The target was a lipocalin-like domain-containing protein from an unclassified Undibacterium.

Target sequence: MLALMVICPGYAFSLESAIKDKEQLLIGTWLKGLTAEIAALSADKLALYKSSSPLGEVVQYKADHSFVMYPPCGKKAEDLRKLGLSFIEGTWKINDAGDLVSEVSNKGKVFTQVSKIDWINEQLVLTIGKPGTGDRMGKYFGKFPPQCS

Starting antibody Fv, numbered sequentially along each chain: VH: EVQLQESGPSLVKPSQTLSLTCSVTGDSISLYQWSWIRKFPGNKLEYMGYIDILDLTRYHPSLKSRISITRDTSKNQYYLQLNSVTTEDTATYYCASDGLDVWGAGTTVTVSS VL: DIVLTQSPATLSVTPGDSVSLSCRASQSVMFFVHWYQQKSHESPRLLIKYADALESGIPSRFSGSGSGTDFTLSINSVETEDFGMYFCQQDNSFPYTFGGGTKLEIK

The two are predicted to dock like this:
């Protein structure tokens, strides 16, 4: 007697809805490295961190499935600017496993990076590799595109 | 040109705290992030962590419970503190600029009874 | 953590030979790999940034290539001052990590 595997249409529809919900939460502008320590800064330090010379990577995920990423202010931004890479652009999608797939082109080569997406206390956490090593990301409210001063 | 120089004890006993100073000349430490790296016997390098212009720090996960990086912008110095050392903390310790393009000369610290 | 595996561990050459040193990442680091030289009793010296950008003041016999997970440091016509340790380093993902190194030594 063959066991009948019943695939409920509601499960397939729920997967599409769950992916779309993750996409809507991801769309926006984010500051990488926003942690509890940053959130606990004095009001003037927090305002400086959020609104000028960001010290973390700023990433904007757009509804058209494009993204743009600016390096943190400091030496890395200076080096990348000298190399003609003031920002990095690419495309994103959420795969069936619920992971973020990012594709970046540079010098005619395409780089693909897969990140596990978690939500911890309403913060986005993107992890490449070992669980628990992910970068926390918070909403970015500073000037966009970011300017280093 | 930016120059970095480490200073501190060359010998520390197990269970004690290792404290090192990095003195920076040629640029203000208030404008950039600054790093500590160590090199173990056998040529293994480990990035220990950094401090940024807001005094925010980020530490290697294996060290997070016992490391502290601080700075004093009025002296143009930043500091490493590593608590509860063991013989496995014997290494040459380097301070380095943002992007790791300028390194100090290094200071060898031996942890021994 | 992203593991960088360098090979060979030791490379014995005669001055004038051309050599390639390998760095392989356990997952993609795109182009965020940097190369350092460390001679005995010296601090590390930056040679190459971002896979292929030669640092100012570094001789043109040094070059870098690769992307994703596979990276190469090349030395065209090794000179006697080139003997020492070579490390790759990634800053794509924290914690930043170094390769185990390649020792370039005289045959």
């Amino acid at each position: 007697m063959l066991a009948l595997m019943v695939i409920c249409p509601g499960y397939a529809f729920s997967l599409e809805s769950a992916i779309k919900d993750k996409e809507q939460l991801l769309i926006g502008t984010w500051l990488k490295g926003l942690t509890a320590e940053i959130a606990a800064l004095s009001a003037d330090k927090l305002a400086l961190y959020k609104s000028s010379s960001p010290l973390g990577e700023v990433v904007q995920y757009k509804a058209d499935h494009s993204f743009v990423m600016y390096p943190p202010c400091g030496k890395k931004a200076e080096d990348l600017r000298k190399l003609g890479l003031s920002f990095i652009e690419g495309t994103w999608k959420i795969n069936d496993a619920g992971d973020l797939v990012s594709e970046v082109s540079n010098k005619g080569k395409v780089f693909t990076q897969v990140s596990k997406i978690d939500w911890i206390n309403e913060q986005l956490v993107l992890t490449i590799g070992k669980p628990g090593t992910g970068d926390r990301m918070g909403k970015y409210f500073g000037k966009f595109p970011p300017q280093c001063s | 040109e930016v120059q970095l120089q480490e200073s501190g004890p060359s010998l520390v006993k197990p269970s004690q705290t290792l404290s090192l100073t990095c003195s920076v000349t040629g640029d203000s430490i208030s404008l950039y992030q600054w790093s500590w790296i160590r090199k173990f016997p056998g040529n293994k390098l480990e990035y220990m962590g950094y401090i940024d212009i807001l005094d925010l720090t980020r530490y290697h996960p294996s060290l997070k419970s016992r490391i502290s990086i601080t700075r004093d912008t009025s002296k143009n110095q930043y500091y490493l503190q590593l608590n509860s050392v063991t013989t496995e903390d014997t290494a040459t310790y380097y301070c380095a600029s943002d992007g790791l393009d300028v390194w100090g000369a290094g200071t060898t610290v031996t942890v021994s009874s | 953590d992203i593991v960088l595996t360098q090979s060979p561990a030791t490379l014995s050459v005669t001055p004038g030979d051309s050599v390639s040193l390998s760095c392989r990442a356990s997952q993609s680091v795109m182009f965020f790999v940097h190369w350092y030289q460390q001679k005995s009793h010296e601090s590390p010296r930056l040679l190459i940034k971002y896979a292929d950008a030669l640092e100012s003041g570094i001789p043109s016999r040094f070059s870098g290539s690769g992307s994703g997970t596979d990276f190469t440091l090349s030395i065209n016509s090794v000179e006697t001052e080139d003997f020492g340790m070579y490390f790759c380093q990634q800053d794509n993902s924290f914690p930043y990590t170094f390769g185990g190194g390649t020792k370039l030594e005289i045959k």

Every structure and outcome described here came from a model's prediction, not from an experiment.

The first variant, heavy-chain Asp101 to Pro with light-chain Phe31 to His, was likely a poorer binder than the starting design. Proline gave up the salt bridge from Asp101 in CDR-H3 to the target's Lys75. In CDR-L1, the more polar histidine kept the target's Asn106 and reached Lys107, but let go of the hydrophobic Leu85 and Ile88. Either loss could have been responsible.

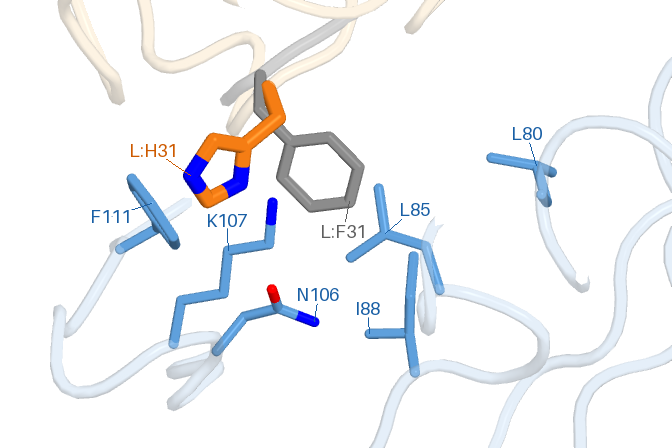
Light-chain Phe31 to His, with the old side chain in gray, the new one in orange and target residues, including Leu85, Ile88, Asn106 and Lys107, in blue. Throughout, dashed lines are the polar contacts of just the one model drawn; the text counts only contacts that most of the models share.

With light-chain Ala53 to Glu, the binder was predicted to hold the target about as firmly as before. This CDR-L2 position still touched the target's Leu83 and added a salt bridge to Lys107. Light-chain Asp52 already paired with that lysine, so another partner may have offered little.

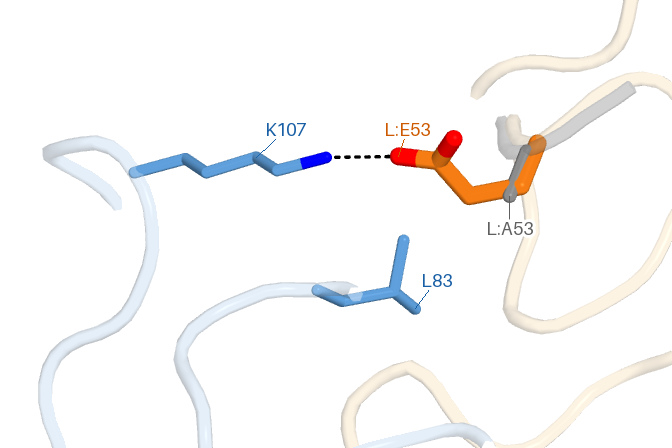
Light-chain Ala53 to Glu, with the target's Leu83 and Lys107.

Checked in silico, heavy-chain Leu54 to Ile with light-chain Ser93 to Asn looked like an upgrade. In CDR-H2, isoleucine kept leucine's contacts with the target's Tyr49 and Leu55 and added Leu48, suggesting that its branching suited this hydrophobic patch. In CDR-L3, serine had only grazed the target's Ile128, whereas asparagine's amide hydrogen-bonded to Gln113. The backbone of light-chain Ser28 also gained a bond to that glutamine. Neither edit could be credited alone, and both went into the current lead.

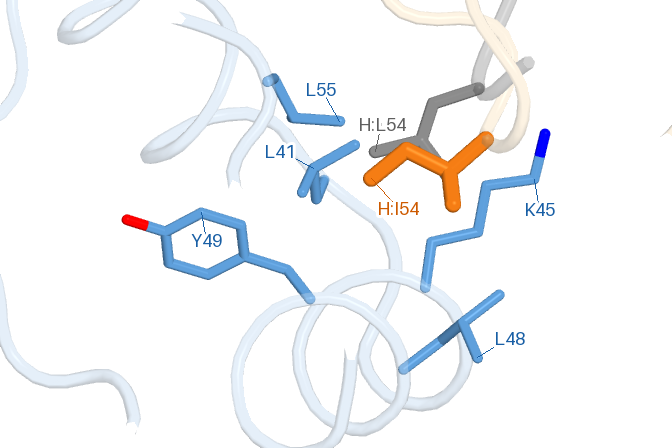
Heavy-chain Leu54 to Ile, with the target's Leu48, Tyr49 and Leu55.

Light-chain Ala51 to Leu seemed to help predicted binding. Alanine in CDR-L2 had made no lasting contact, but the longer leucine reached the target's Phe111, a natural partner for a nonpolar side chain, while light-chain Ser67 lost touch with it. Light-chain Ser28 also gained a hydrogen bond to the backbone of the target's Thr112, so some benefit may have been indirect. The edit joined the current lead.

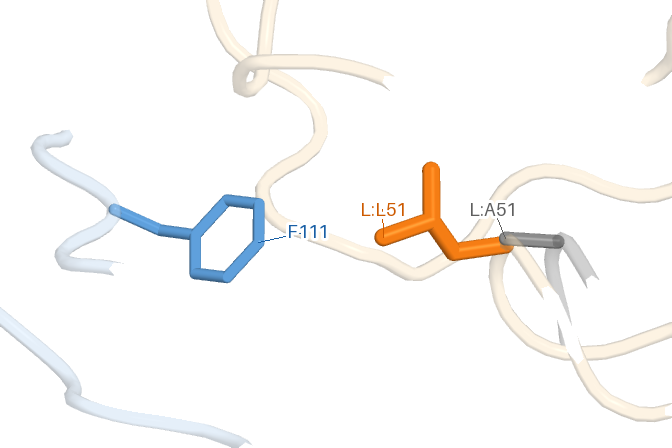
Light-chain Ala51 to Leu, with the target's Phe111.

Light-chain Ala53 to Asp was likely on par with the current lead. Like alanine, aspartate rested against the target's Leu83, and it formed no salt bridge. The position apparently tolerated a negative charge without profiting from it.

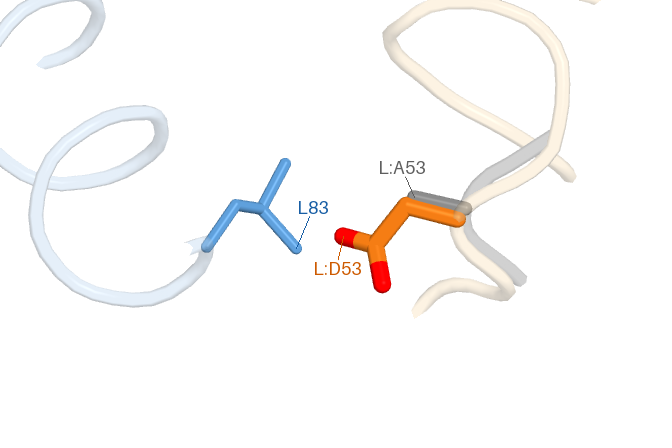
Light-chain Ala53 to Asp, with the target's Leu83.

With heavy-chain Thr57 to Lys, the modelled grip was about as firm as the current lead's. Threonine in CDR-H2 had not engaged the target, and lysine only brushed its Glu37. The opposite charges probably met too loosely to matter.

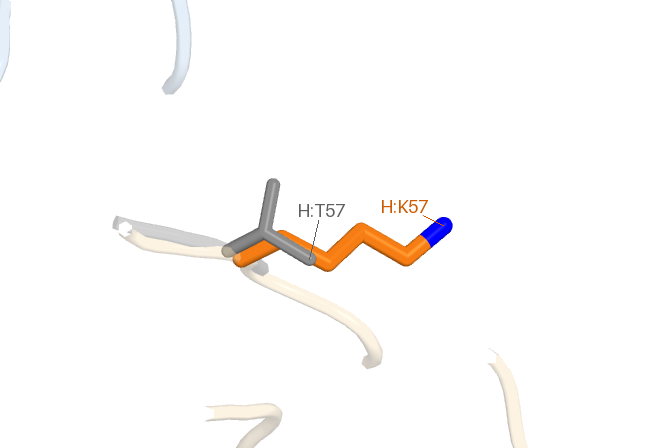
Heavy-chain Thr57 to Lys, with no target residue near enough to be drawn.

In silico, light-chain Ser28 to Arg looked like a major downgrade. Serine in CDR-L1 had hydrogen-bonded to the backbone of the target's Thr112, and had both nestled against Gln113 and made a backbone hydrogen bond with it. Arginine kept only the Thr112 bond. Its bulk may have stopped the loop from lying close to this strand.

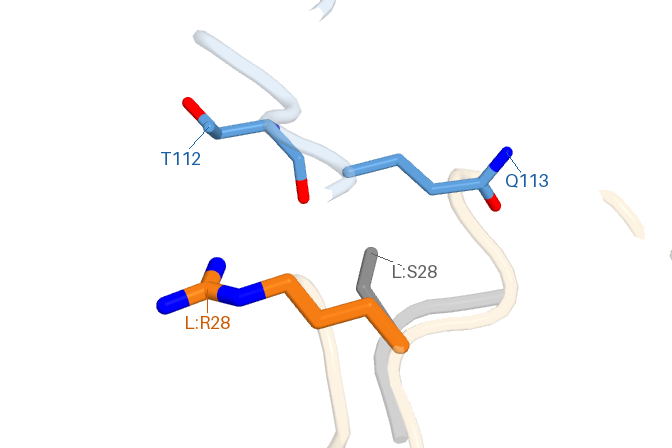
Light-chain Ser28 to Arg, with the target's Thr112 and Gln113.

Heavy-chain Arg58 to Lys seemed not to matter for predicted binding. Arginine in CDR-H2 had formed a salt bridge with the target's Asp135, which the shorter lysine hardly reached. Either that bridge contributed little, or a new hydrogen bond from light-chain Gln27 to the backbone of the target's Gly129 compensated.

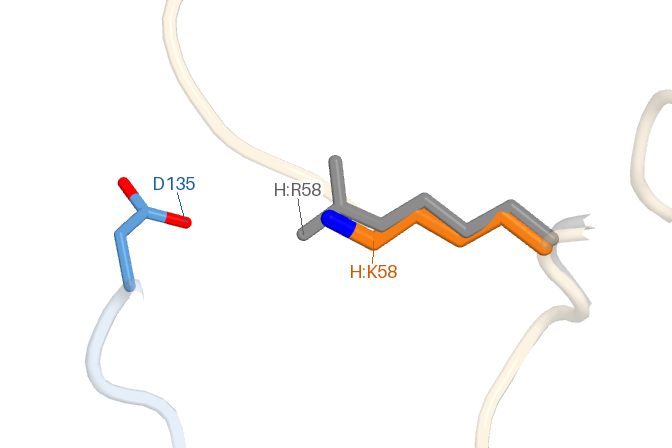
Heavy-chain Arg58 to Lys, with the target's Asp135.

Heavy-chain Leu56 to Phe with light-chain Phe32 to Tyr likely made a poorer binder than the current lead. The CDR-H2 edit traded contact with the target's Tyr49 for Glu37, a less natural partner for a hydrophobic ring. In CDR-L1, tyrosine kept the target's Lys76 but lost Leu80 and Ile88, perhaps because its hydroxyl sat badly among nonpolar groups. The two effects could not be separated.

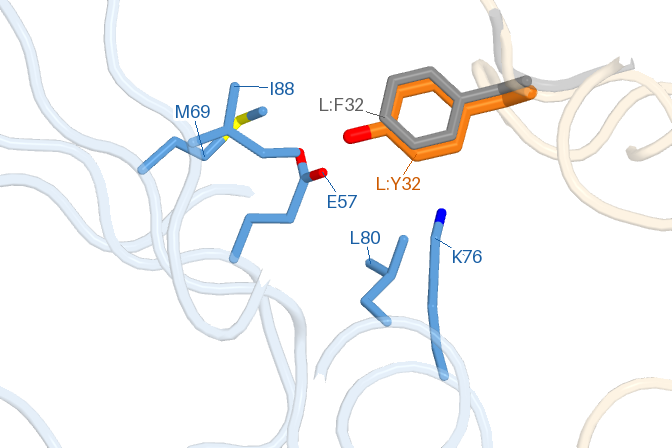
Light-chain Phe32 to Tyr, with the target's Lys76, Leu80 and Ile88.

With light-chain Phe31 to Tyr, the binder was predicted to hold the target far less firmly. The ring still met the target's Ile88, Asn106 and Phe111, but no longer Leu85. Light-chain Leu51 also lost the target's Phe111, and light-chain Ser28 its backbone bond to Gln113. The added hydroxyl may have fitted this largely hydrophobic site poorly enough to shift its neighbors.

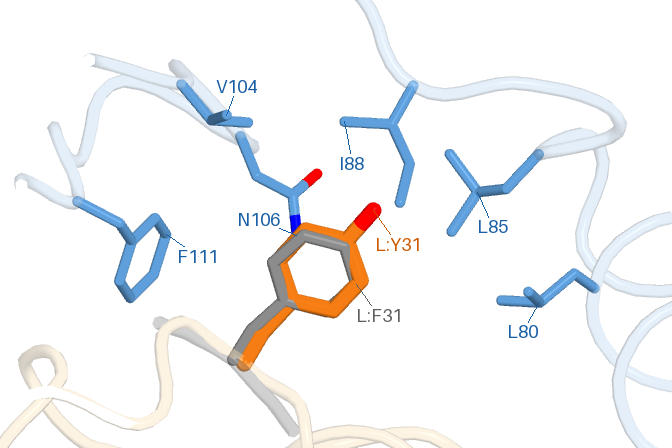
Light-chain Phe31 to Tyr, with the target's Leu85, Ile88, Asn106 and Phe111.

Run through the model, heavy-chain Leu56 to Ser with light-chain Leu51 to Pro looked like a steep downgrade. The small, polar serine touched the target's Ile38 instead of Tyr49, and proline lost leucine's contact with Phe111. Light-chain Ser28 also came away from the target's Thr112 and Gln113. Reduced hydrophobic contact or a loop distorted by proline could have been the cause, but neither edit was tested alone.

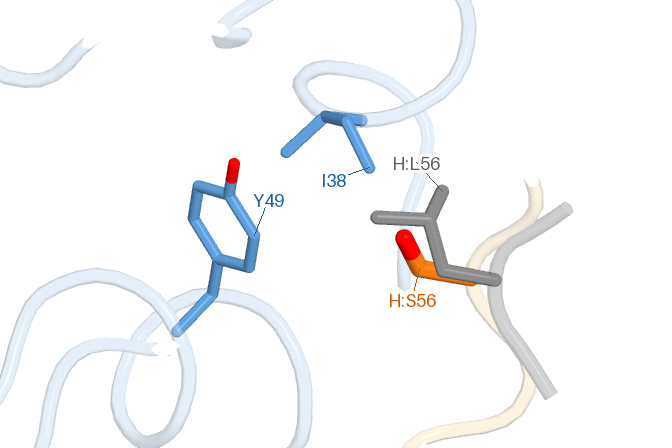
Heavy-chain Leu56 to Ser, with the target's Ile38 and Tyr49.

Light-chain Ala53 to Leu seemed to hurt predicted binding. Leucine touched the target's Leu83 just as alanine had, so its own contacts did not explain the result, and size alone was an unlikely reason given that glutamate had been tolerated. The cost may have arisen elsewhere: light-chain Ser28 lost the target's Gln113, and light-chain Lys49 came near the like-charged target Lys82.

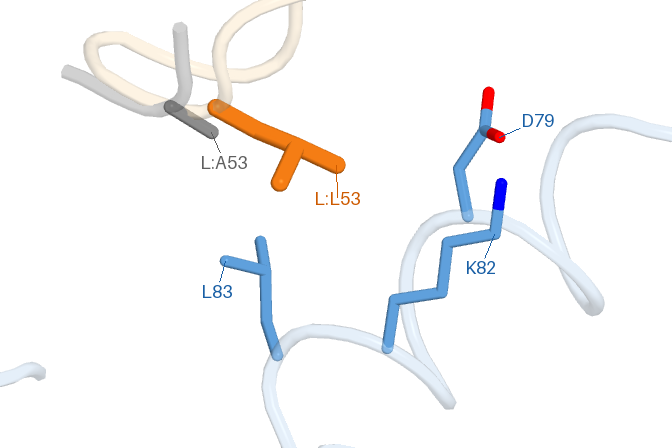
Light-chain Ala53 to Leu, with the target's Asp79, Lys82 and Leu83.

Light-chain Lys49 to Leu was likely a match for the current lead. This framework lysine had formed a salt bridge with the target's Asp79 while sitting close to the positive Lys75. Leucine still leaned on Asp79 but removed both the attraction and the repulsion, which may have roughly cancelled.

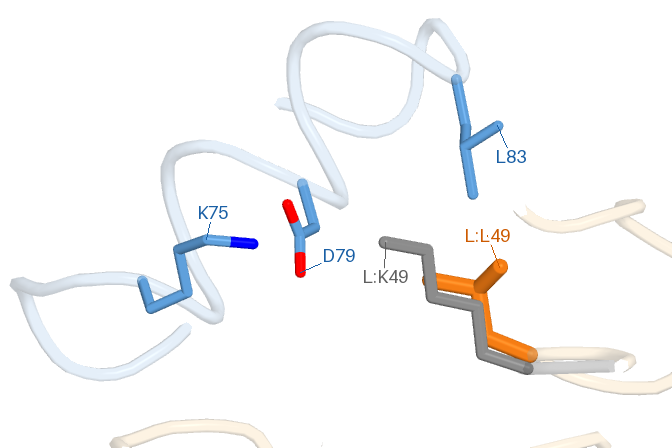
Light-chain Lys49 to Leu, with the target's Lys75 and Asp79.

With light-chain Met30 to Phe, the binder held the target more firmly in the model. Methionine in CDR-L1 had lain against the target's Val104, Phe111 and Gln113. Phenylalanine kept these and added Met69 and Ser102, suggesting that a broad, rigid ring covered the strands more fully. Light-chain Phe31 and Phe32 gained the target's Val104 and Met69 respectively, although light-chain Leu51 lost Phe111. This variant became the current lead.

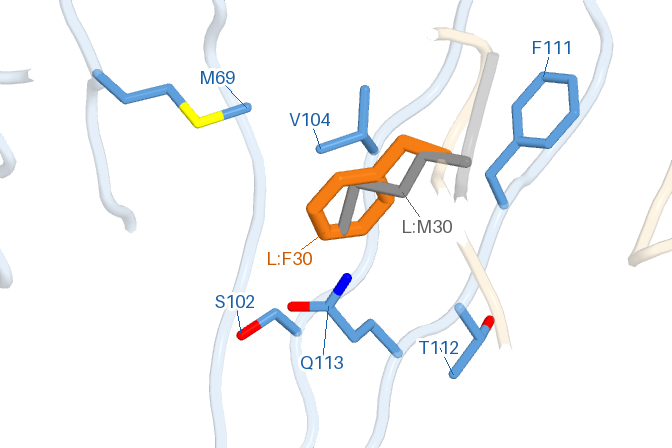
Light-chain Met30 to Phe, with the target's Met69, Ser102, Val104, Phe111 and Gln113.

Checked computationally, heavy-chain Asp98 to Asn looked like a downgrade. Aspartate in CDR-H3 had rested against the target's Lys75 and hydrogen-bonded to its backbone, while asparagine made no lasting contact. Since the two are nearly the same size, the negative charge was probably what suited this lysine-rich helix.

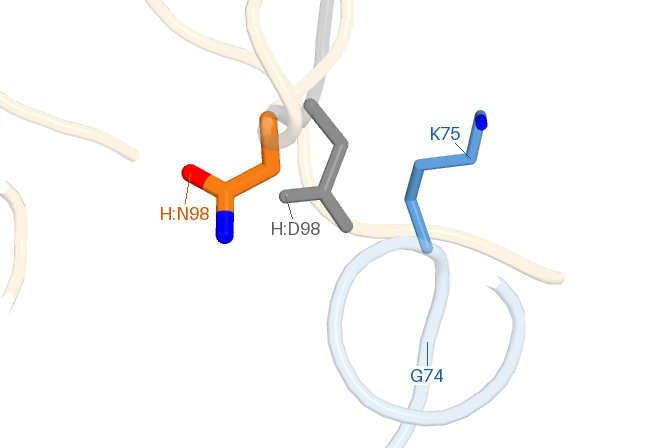
Heavy-chain Asp98 to Asn, with the target's Gly74 and Lys75.

Light-chain Phe31 to Val seemed to weaken predicted binding. Phenylalanine had spanned the target's Leu85, Ile88, Val104, Asn106 and Phe111, but valine reached only Asn106. Hydrophobicity alone was apparently not enough. Taken with the histidine and tyrosine variants, which also lost Leu85, this suggested a site needing a large, wholly nonpolar side chain.

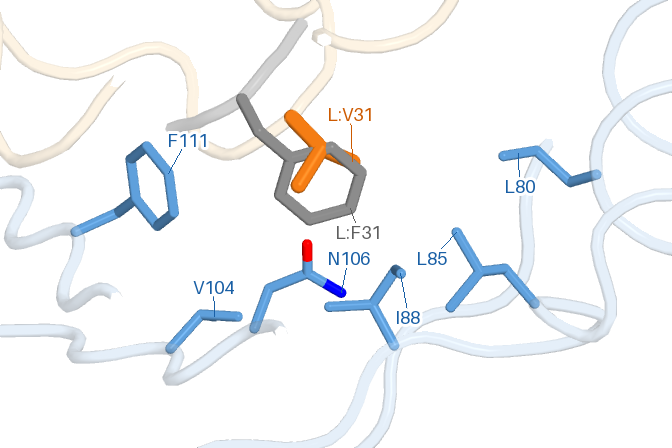
Light-chain Phe31 to Val, with the target's Leu85, Ile88, Val104, Asn106 and Phe111.

The best design overall carried heavy-chain Leu54 to Ile and light-chain Met30 to Phe, Ala51 to Leu and Ser93 to Asn. It was predicted to bind far better than the starting design, with a confidently modelled interface, although light-chain Leu51 and Asn93 no longer made steady contact with the target.

Final sequence: VH: EVQLQESGPSLVKPSQTLSLTCSVTGDSISLYQWSWIRKFPGNKLEYMGYIDIIDLTRYHPSLKSRISITRDTSKNQYYLQLNSVTTEDTATYYCASDGLDVWGAGTTVTVSS VL: DIVLTQSPATLSVTPGDSVSLSCRASQSVFFFVHWYQQKSHESPRLLIKYLDALESGIPSRFSGSGSGTDFTLSINSVETEDFGMYFCQQDNNFPYTFGGGTKLEIK

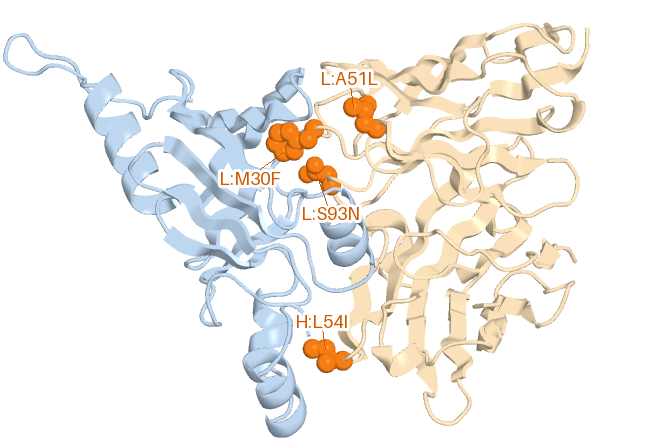
The whole final complex, with the target in pale blue, the binder in pale orange and side chains that differ from the start as orange spheres.

For this target, the predictions favored a hydrophobic CDR-L1, with phenylalanine at light-chain positions 30, 31 and 32 covering the target's Met69, Leu85, Ile88, Val104 and Phe111. Beside it, they favored a small serine at light-chain 28 to hydrogen-bond with the target's Thr112 and Gln113. On the heavy chain, they favored aspartate at 98, and possibly 101, facing the target's Lys75. The evidence for branched nonpolar residues at heavy-chain 54 and 56, around the target's Leu41, Leu48 and Leu55, was softer because it came from paired edits. Leucine was preferred to alanine at light-chain 51.

The predictions argued against arginine at light-chain 28, a smaller or more polar residue at light-chain 31, leucine at light-chain 53 and a neutral amide at heavy-chain 98. Adding or losing salt bridges at light-chain 49 and 53 or heavy-chain 58 made little computed difference, so a close nonpolar fit looked more promising than further charge pairs.